The starting design was a 115-residue nanobody directed at a lipocalin-like domain-containing protein from Cytophagales.

Target sequence: MKKTVLYLSIALALVFAQACNKGNNDPGPQGSTTNPTLLKTWKASAVLEGNLDITSEFSNYRITFSESGSNKTFILVDRQGVSTTGTWSISTDETKITLDVTGGATISLAGVSIGTNQLKYTADEVGKTGQVTLSFTLVPA

Starting nanobody: QVQLVESGGGLVQAGGSLRLSCAASGFTISGGTAAWYRQAPGKEREWVAAISASGGTTKYADSVKGRFTISRDNAKNTVYLQMNSLKPEDTAVYYCYVYAGKEYWGQGTQVTVSA

Backbone model:
Amino acid sequence: MKKTVLYLSIALALVFAQACNKGNNDPGPQGSTTNPTLLKTWKASAVLEGNLDITSEFSNYRITFSESGSNKTFILVDRQGVSTTGTWSISTDETKITLDVTGGATISLAGVSIGTNQLKYTADEVGKTGQVTLSFTLVPA
Amino acid sequence: QVQLVESGGGLVQAGGSLRLSCAASGFTISGGTAAWYRQAPGKEREWVAAISASGGTTKYADSVKGRFTISRDNAKNTVYLQMNSLKPEDTAVYYCYVYAGKEYWGQGTQVTVSA
Repeated sequence: MKKTVLYLSIALALVFAQACNKGNNDPGPQGSTTNPTLLKTWKASAVLEGNLDITSEFSNYRITFSESGSNKTFILVDRQGVSTTGTWSISTDETKITLDVTGGATISLAGVSIGTNQLKYTADEVGKTGQVTLSFTLVPA
Repeated sequence: QVQLVESGGGLVQAGGSLRLSCAASGFTISGGTAAWYRQAPGKEREWVAAISASGGTTKYADSVKGRFTISRDNAKNTVYLQMNSLKPEDTAVYYCYVYAGKEYWGQGTQVTVSA
């Protein structure tokens, strides 16, 4: 399988999520209770830096969540069009997603909200002093 | 010490140009949103322009669109405001602003546009 390696700069690591839509009342292993709505490719619909709308910088941005058995993988295409792959995990309450990039880096998505036609989260840009937090609103690609 | 220092202000005739610079020291602006504000005599401070941390997105107040350009050079830790086609109503103290985890304000630089 051909992979394009990407370094995505996100500076904040938080892990919690909202409730799953599948009606699972016992938060089980994250792989076995994944909200199937999440398992698709998402594109940026809105990206905010504070109150500044920077959506136009994110036309290439894509994130794909996949699951096969216990194997949870992601593909993230950053605003520059560079791909990163690895594994993902989600908190029991589905408010936080952790992306474990192949090669050891960790990217944290906070404030996660999974809806049928909308995925929201916040993340910081890695490698930037001052840690500007970005607010993402994504829609199915 | 931590500070933003504006420069490049002065007296210019209407229709002229000035370029303001805002140099940061004691912190790095590359992860922060930057903006310019101004305060004219007898008026409240008003927002003029903003630029995203990457420099890829800019936004302007209606009164300056097409005449002013905000830019940044993150390697030089500096924010700029190019002011063209200046009008007497642009006369104000201009303040640099950066949000990078907290708010940073410059001391201001005077711009005076004579008729």

All structures and outcomes were computed rather than measured, each edit being judged from a prediction of the complex. Residues are numbered sequentially along each chain, not by an antibody scheme.

The binder sat on the target mainly through CDR2. Its Ser52, Ser54 and Thr57 hydrogen-bonded to the target's helical Glu57, while its Thr33 (CDR1) and the backbone of its Ala53 bonded to the target's loop residue Glu49. Binder Thr57 also packed against target Leu52 and Ile54, and binder Lys59 against Leu52. Each mutant was made from, and compared with, the best design so far, termed the template.

## Mutant 1: Thr28Ser and Gly31Lys

For Thr28Ser with Gly31Lys, both in CDR1, the predicted verdict was worse. Position 28 made no lasting contact either way. Gly31 had grazed target Lys128, Gln131 and Val132, whereas the lysine lay against Lys128 and hydrogen-bonded to the Thr129 backbone. Binder Thr33 also gained packing on target Glu49 and Leu52. These additions did not explain the decline, although pairing two positive side chains may have been costly.

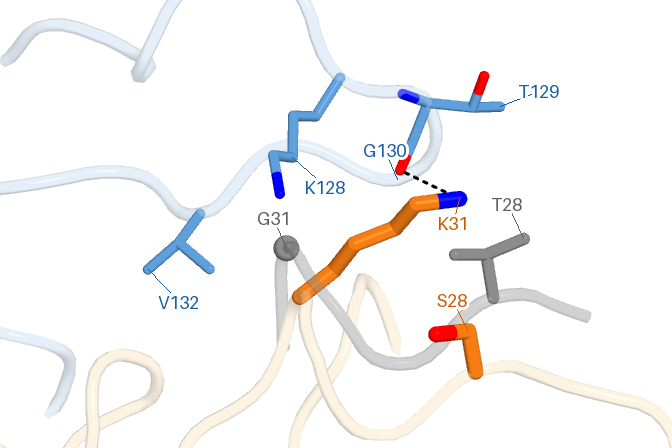
Gly31Lys and Thr28Ser with target Lys128, Thr129, Gly130 and Val132; in close-ups, old side chains are gray, new ones orange and target residues blue. These views use one predicted model apiece and draw its polar contacts as dashes; the description keeps to bonds found in a majority of the models.

## Mutant 2: Ala100Asp

Once Ala100Asp was made in CDR3, predicted recognition of the target improved. The alanine had no stable contact, and the aspartate only brushed target Gln131 and Val132. However, binder Gly31 gained a backbone-to-backbone hydrogen bond with Val132, suggesting an indirect benefit through the seating of the loops. Asp100 entered the template.

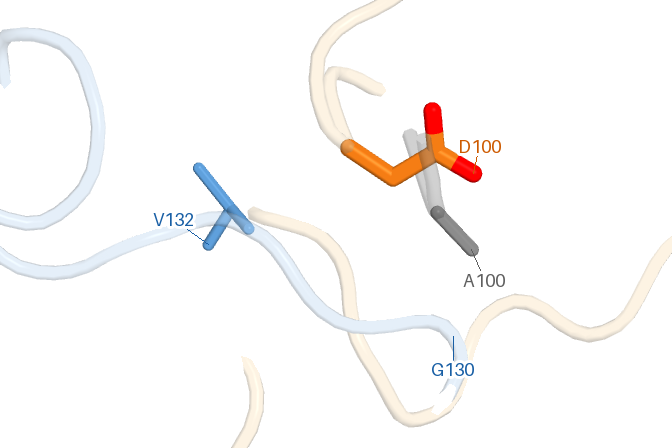
Ala100Asp with target Gly130 and Val132.

## Mutant 3: Gly32Leu and Ala53Ser

In the Gly32Leu and Ala53Ser mutant, predicted recognition was far poorer than in the template, and no reliable binding arrangement emerged. Gly32 (CDR1) had lightly touched target Glu49, to which the backbone of Ala53 (CDR2) bonded. Leucine may have crowded this spot, but the edits could not be separated.

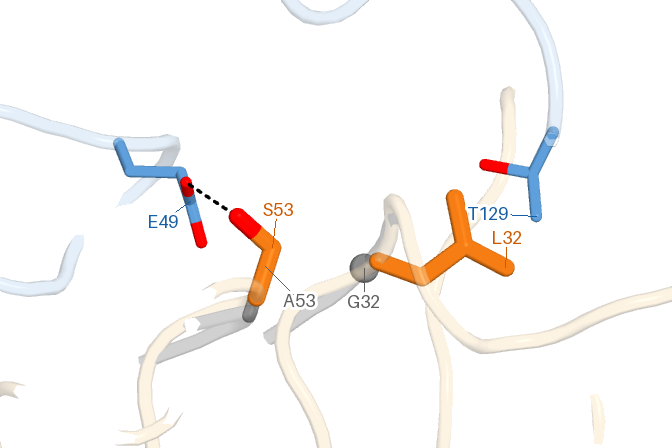
Ala53Ser and Gly32Leu with target Glu49 and Thr129.

## Mutant 4: Ile51Lys and Asp100Ser

The binder was altered by Ile51Lys and Asp100Ser, and its predicted grip loosened. Position 51 (CDR2) skimmed target Leu52 before and after, while Ser100 kept only a faint contact with Gln131. The binder shifted, gaining backbone hydrogen bonds from its Ser30 and Gly101 to target Gln131 and packing from its Ala50 on Leu52. These apparently did not compensate for losing the bond between binder Gly31 and target Val132.

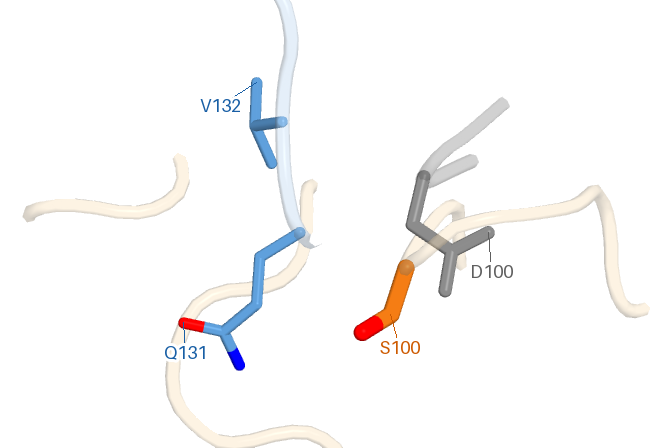
Asp100Ser with target Gln131 and Val132.

## Mutant 5: Thr33Val and Thr57Asn

Thr33Val with Thr57Asn was predicted to be far worse, leaving the binder's placement uncertain. Valine lacks the hydroxyl that Thr33 had offered target Glu49. Asparagine lacks the branched shape that probably let Thr57 pack on target Ile54 while bonding to Glu57. Either loss could have been responsible.

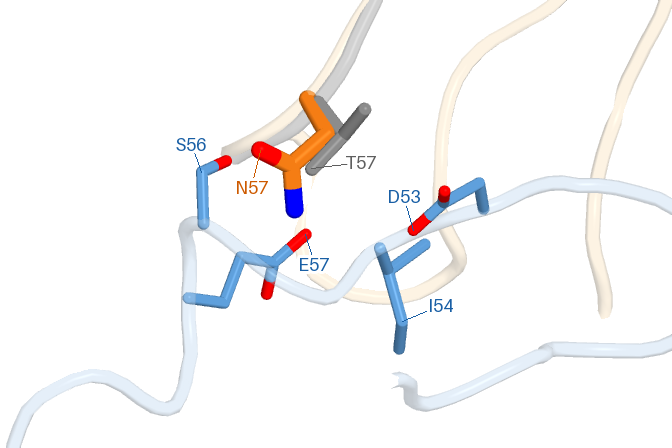
Thr57Asn, laid onto the template's pose, with target Asp53, Ile54, Ser56 and Glu57.

## Mutant 6: Gly56Ser

When Gly56Ser was introduced into CDR2, predicted recognition deteriorated sharply, and the complex could not be modelled with confidence. Gly56 had only grazed target Glu57, so lost contacts explained little. Serine may have restricted the loop's backbone without offering a useful interaction in return.

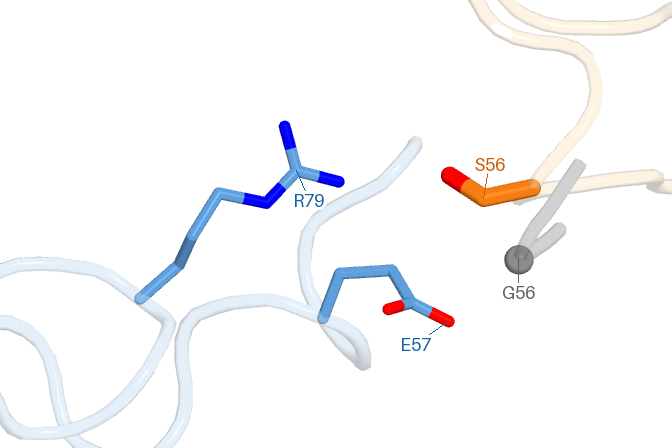
Gly56Ser with target Glu57 and Arg79.

## Mutant 7: Ala53Phe and Ser54Ile

In the Ala53Phe and Ser54Ile mutant, predicted recognition fell far below the template's, with no dependable docking. Isoleucine could not reproduce the side-chain hydrogen bond from Ser54 to target Glu57. Phenylalanine may also have disturbed the backbone bond from position 53 to target Glu49, though its share was unknown.

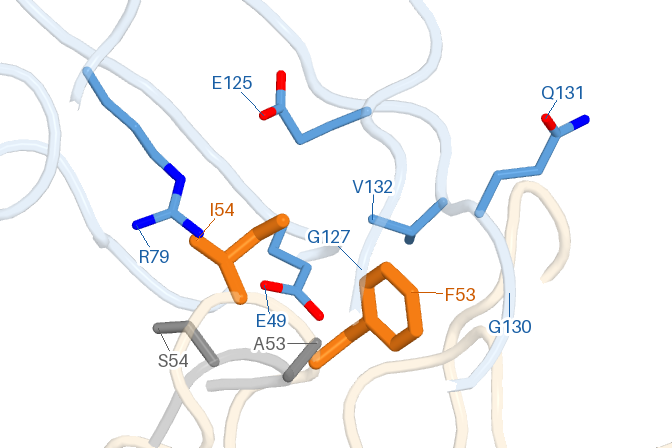
Ser54Ile and Ala53Phe with target Glu49, Arg79, Gln131 and Val132.

## Mutant 8: Ser52Tyr

The binder received Ser52Tyr in CDR2, and its predicted hold weakened greatly, with no clear orientation remaining. Ser52 had hydrogen-bonded to target Glu57. Tyrosine also carries a hydroxyl, but at the end of a large ring, which probably could not fit where serine had.

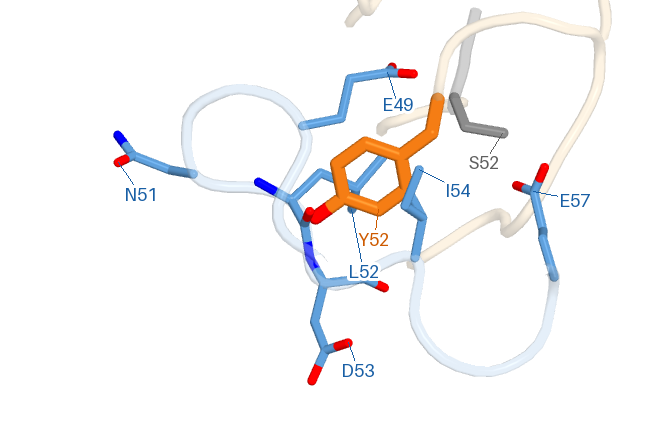
Ser52Tyr, laid onto the template's pose, with target Glu49, Leu52, Ile54 and Glu57.

## Mutant 9: Thr33Glu and Gly56Arg

For Thr33Glu with Gly56Arg, the prediction was far worse, and no trustworthy complex formed. Glutamate replaced a hydrogen-bond partner of target Glu49 with a like charge, making repulsion plausible. Arginine replaced the glycine bordering target Glu57, but its own effect could not be read.

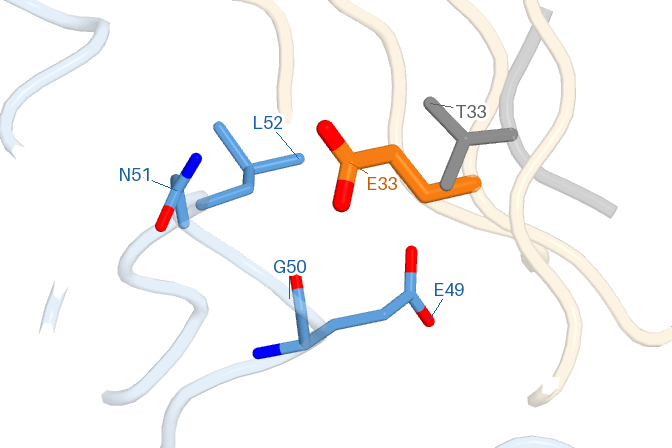
Thr33Glu with target Glu49, Gly50, Asn51 and Leu52.

## Mutant 10: Ser52Asp and Thr57Tyr

With Ser52Asp and Thr57Tyr in place, predicted recognition declined steeply and the binding position became doubtful. Both original residues had bonded to target Glu57. Aspartate would be expected to repel that carboxylate, and tyrosine may have been too large for the place Thr57 occupied against target Ile54.

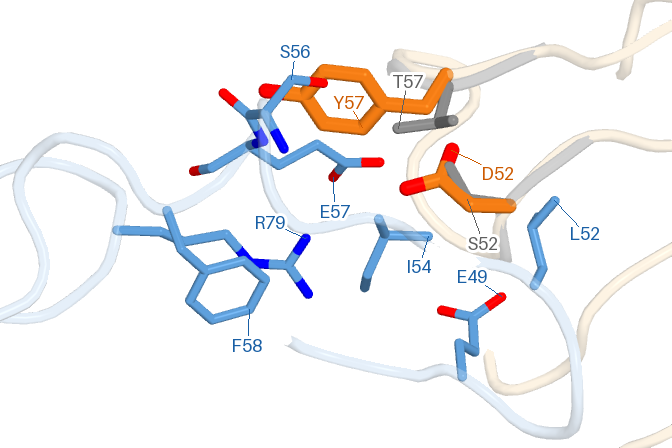
Thr57Tyr and Ser52Asp, laid onto the template's pose, with target Leu52, Ile54, Glu57 and Arg79.

## Mutant 11: Thr33Tyr and Ser52Thr

In the Thr33Tyr and Ser52Thr mutant, predicted recognition was much poorer, without a convincing bound structure. The edits changed the hydrogen-bond partners of target Glu49 and Glu57, respectively. Threonine retained a hydroxyl at position 52, but its extra methyl might have obstructed a close fit. Neither edit was isolated.

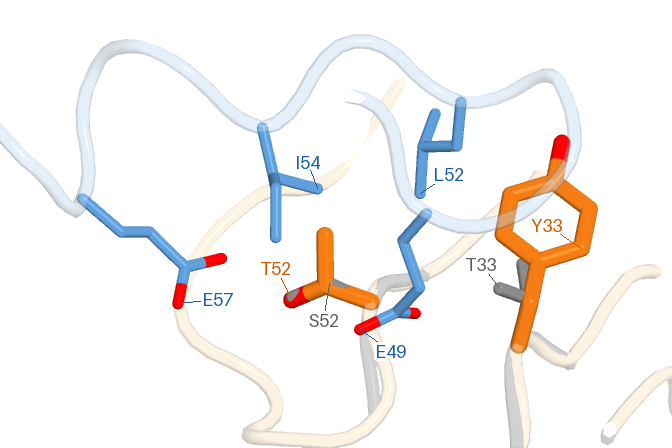
Thr33Tyr and Ser52Thr, laid onto the template's pose, with target Glu49, Leu52, Ile54 and Glu57.

## Mutant 12: Gly31Trp and Tyr99Ser

The binder was changed by Gly31Trp and Tyr99Ser, and its predicted grip slackened as it shifted on the target. Trp31 merely brushed target Gln131 and Val132, losing the glycine's backbone bond. In CDR3, Tyr99 had packed on Val132, whereas serine made no consistent contact. Both edits thus removed support from the same target residue.

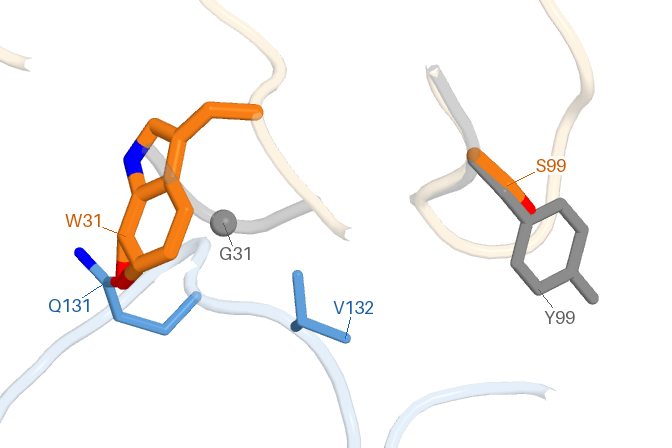
Gly31Trp and Tyr99Ser, with the old binder laid onto the new pose, beside target Gln131 and Val132.

## Mutant 13: Gly31His and Gly56Ser

Gly31His with Gly56Ser was predicted to be much worse, and the binder could not be placed reliably. Histidine replaced the glycine bonded to target Val132. However, Gly56Ser, beside target Glu57, had produced the same outcome alone, so little could be inferred about histidine.

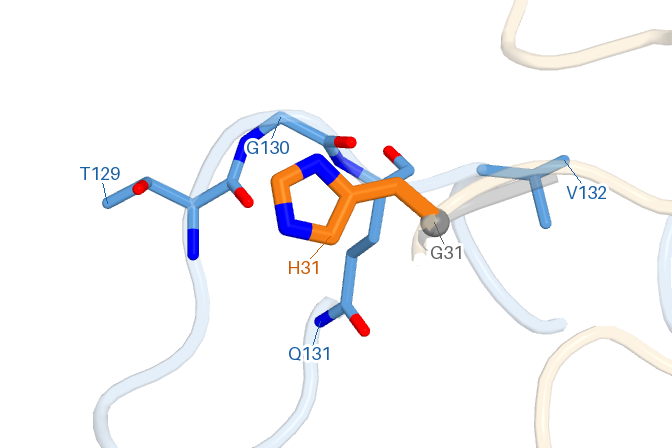
Gly31His, laid onto the template's pose, with target Thr129, Gly130, Gln131 and Val132.

## Mutant 14: Thr33Asn and Gly56Lys

After Thr33Asn and Gly56Lys, predicted recognition deteriorated severely, and no credible arrangement was found. In principle, asparagine could have kept the hydrogen bond to target Glu49, and lysine could have paired with target Glu57. The template's contacts did not explain why this combination fared so poorly.

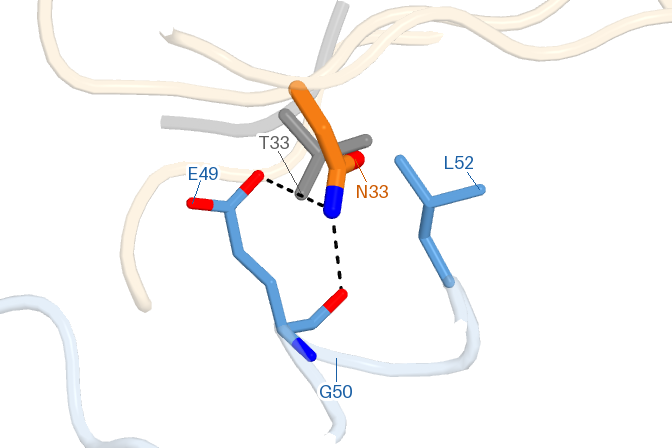
Thr33Asn with target Glu49, Gly50 and Leu52.

## Mutant 15: Thr33Tyr and Gly56Arg

In the Thr33Tyr and Gly56Arg mutant, predicted recognition was improved over the template. The binder shifted, and Tyr33 exchanged the hydrogen bond to target Glu49 for packing across Glu49, Gly50 and Leu52, a stretch apparently suited to a flat ring. Arg56 lay against the oppositely charged target Glu57, which glycine had scarcely reached. Each edit had appeared in a much poorer pair (mutants 11 and 9), so either their former partners were harmful or the two depended on each other. Both were carried forward.

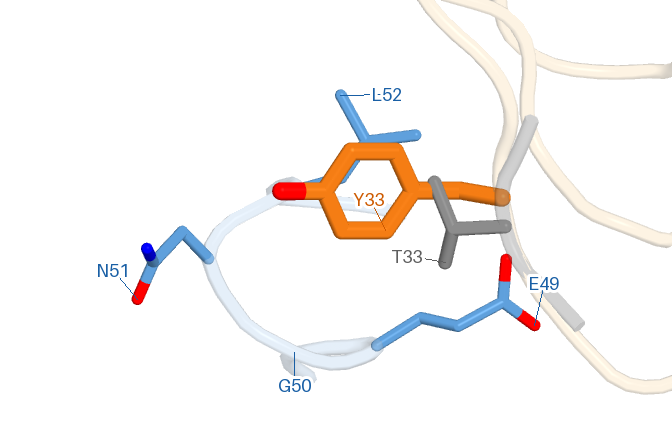
Thr33Tyr with target Glu49, Gly50, Asn51 and Leu52.

## Mutant 16: Arg56Gly and Thr57Ser

The binder was altered by Arg56Gly and Thr57Ser, and its predicted hold loosened drastically, leaving no well-defined complex. The reversion removed the arginine's packing on target Glu57. Serine kept a hydroxyl but lacked the methyl with which Thr57 probably met target Ile54. Their separate costs remained unknown.

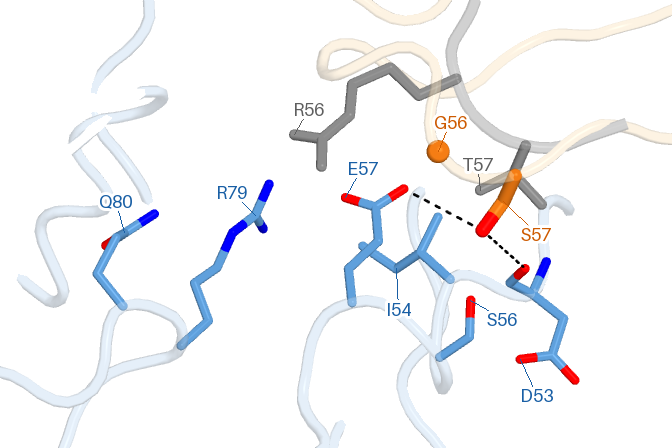
Thr57Ser and Arg56Gly with target Ile54, Ser56, Glu57 and Arg79.

## Mutant 17: Asp100Asn

For Asp100Asn, the predicted verdict was far worse. Aspartate had grazed target Val132, and asparagine grazed Gly130 and Val132, too small a difference to explain the drop. Because the side chains are similar in shape, the negative charge probably mattered, consistent with the poorer alanine and serine designs, although no salt bridge was seen.

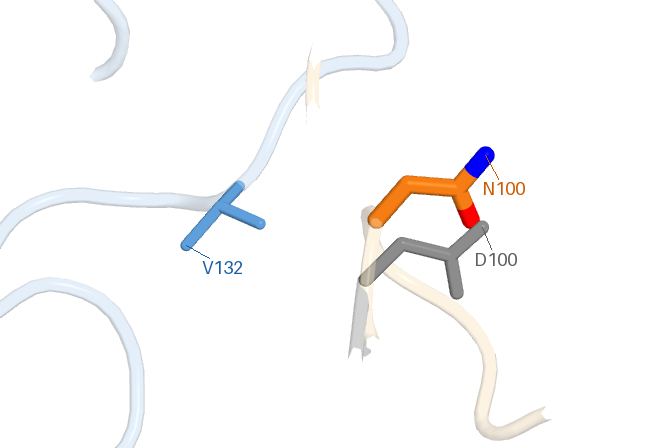
Asp100Asn with target Val132.

## Mutant 18: Ala53Ile and Glu103Asp

When Ala53Ile and Glu103Asp were made, predicted recognition improved. Ile53 preserved the backbone bond to target Glu49 and added packing on Glu49 and Gln131, presumably against their nonpolar stems. Position 103 (CDR3) had no persistent contact in either form. The contacts therefore pointed to isoleucine, though it was not tested alone, and both edits were retained.

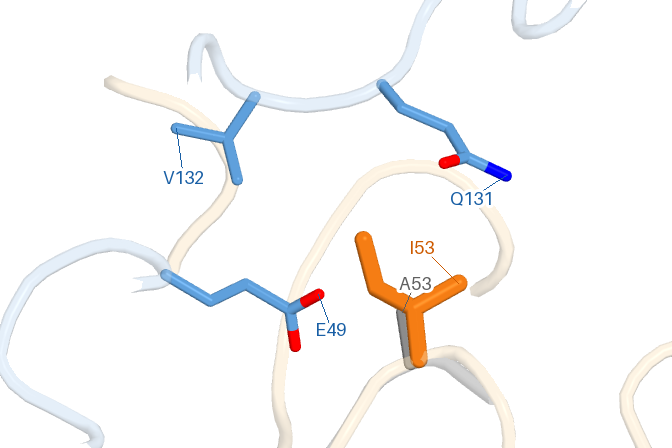
Ala53Ile with target Glu49, Gln131 and Val132.

## What the target favored

Mutant 18 was the best design overall, with a confidently modelled interface and a predicted performance far above the start. It carried Thr33Tyr, Ala53Ile, Gly56Arg, Ala100Asp and Glu103Asp.

Final nanobody: QVQLVESGGGLVQAGGSLRLSCAASGFTISGGYAAWYRQAPGKEREWVAAISISGRTTKYADSVKGRFTISRDNAKNTVYLQMNSLKPEDTAVYYCYVYDGKDYWGQGTQVTVSA

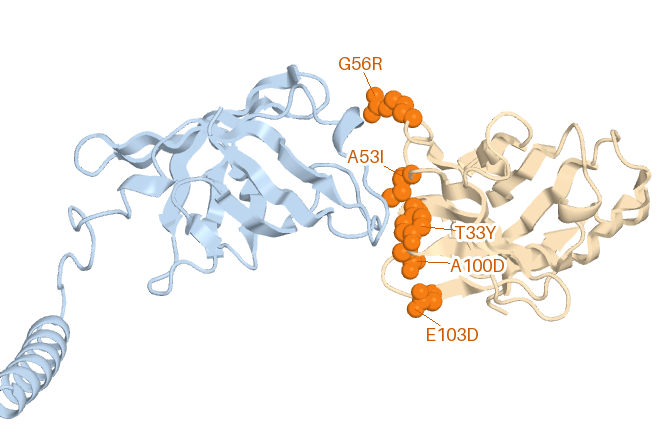
The whole final complex, with the target pale blue, the binder pale orange and side chains that differ from the start as orange spheres.

The predictions favored a binder that surrounded target Glu57 with small hydroxyl side chains: Ser52, Ser54 and Thr57, the last also packing on target Ile54. Binder Arg56 added a salt bridge to Glu57, despite lying near the like-charged target Arg79. Around target Glu49, they favored an aromatic ring at binder position 33, together with Arg56, and a branched hydrophobic residue at 53 that kept its backbone bond. At target Val132, they favored Gly31 for backbone hydrogen bonding, Tyr99 for packing (which also reached target Gly50), and a nearby negative charge at binder position 100.

Single edits argued most directly against tyrosine at binder position 52, serine at 56 and asparagine at 100. Paired edits suggested also avoiding acidic residues facing either target glutamate, bulk at binder positions 31 and 32, and replacement of Ser54, Thr57 or Tyr99.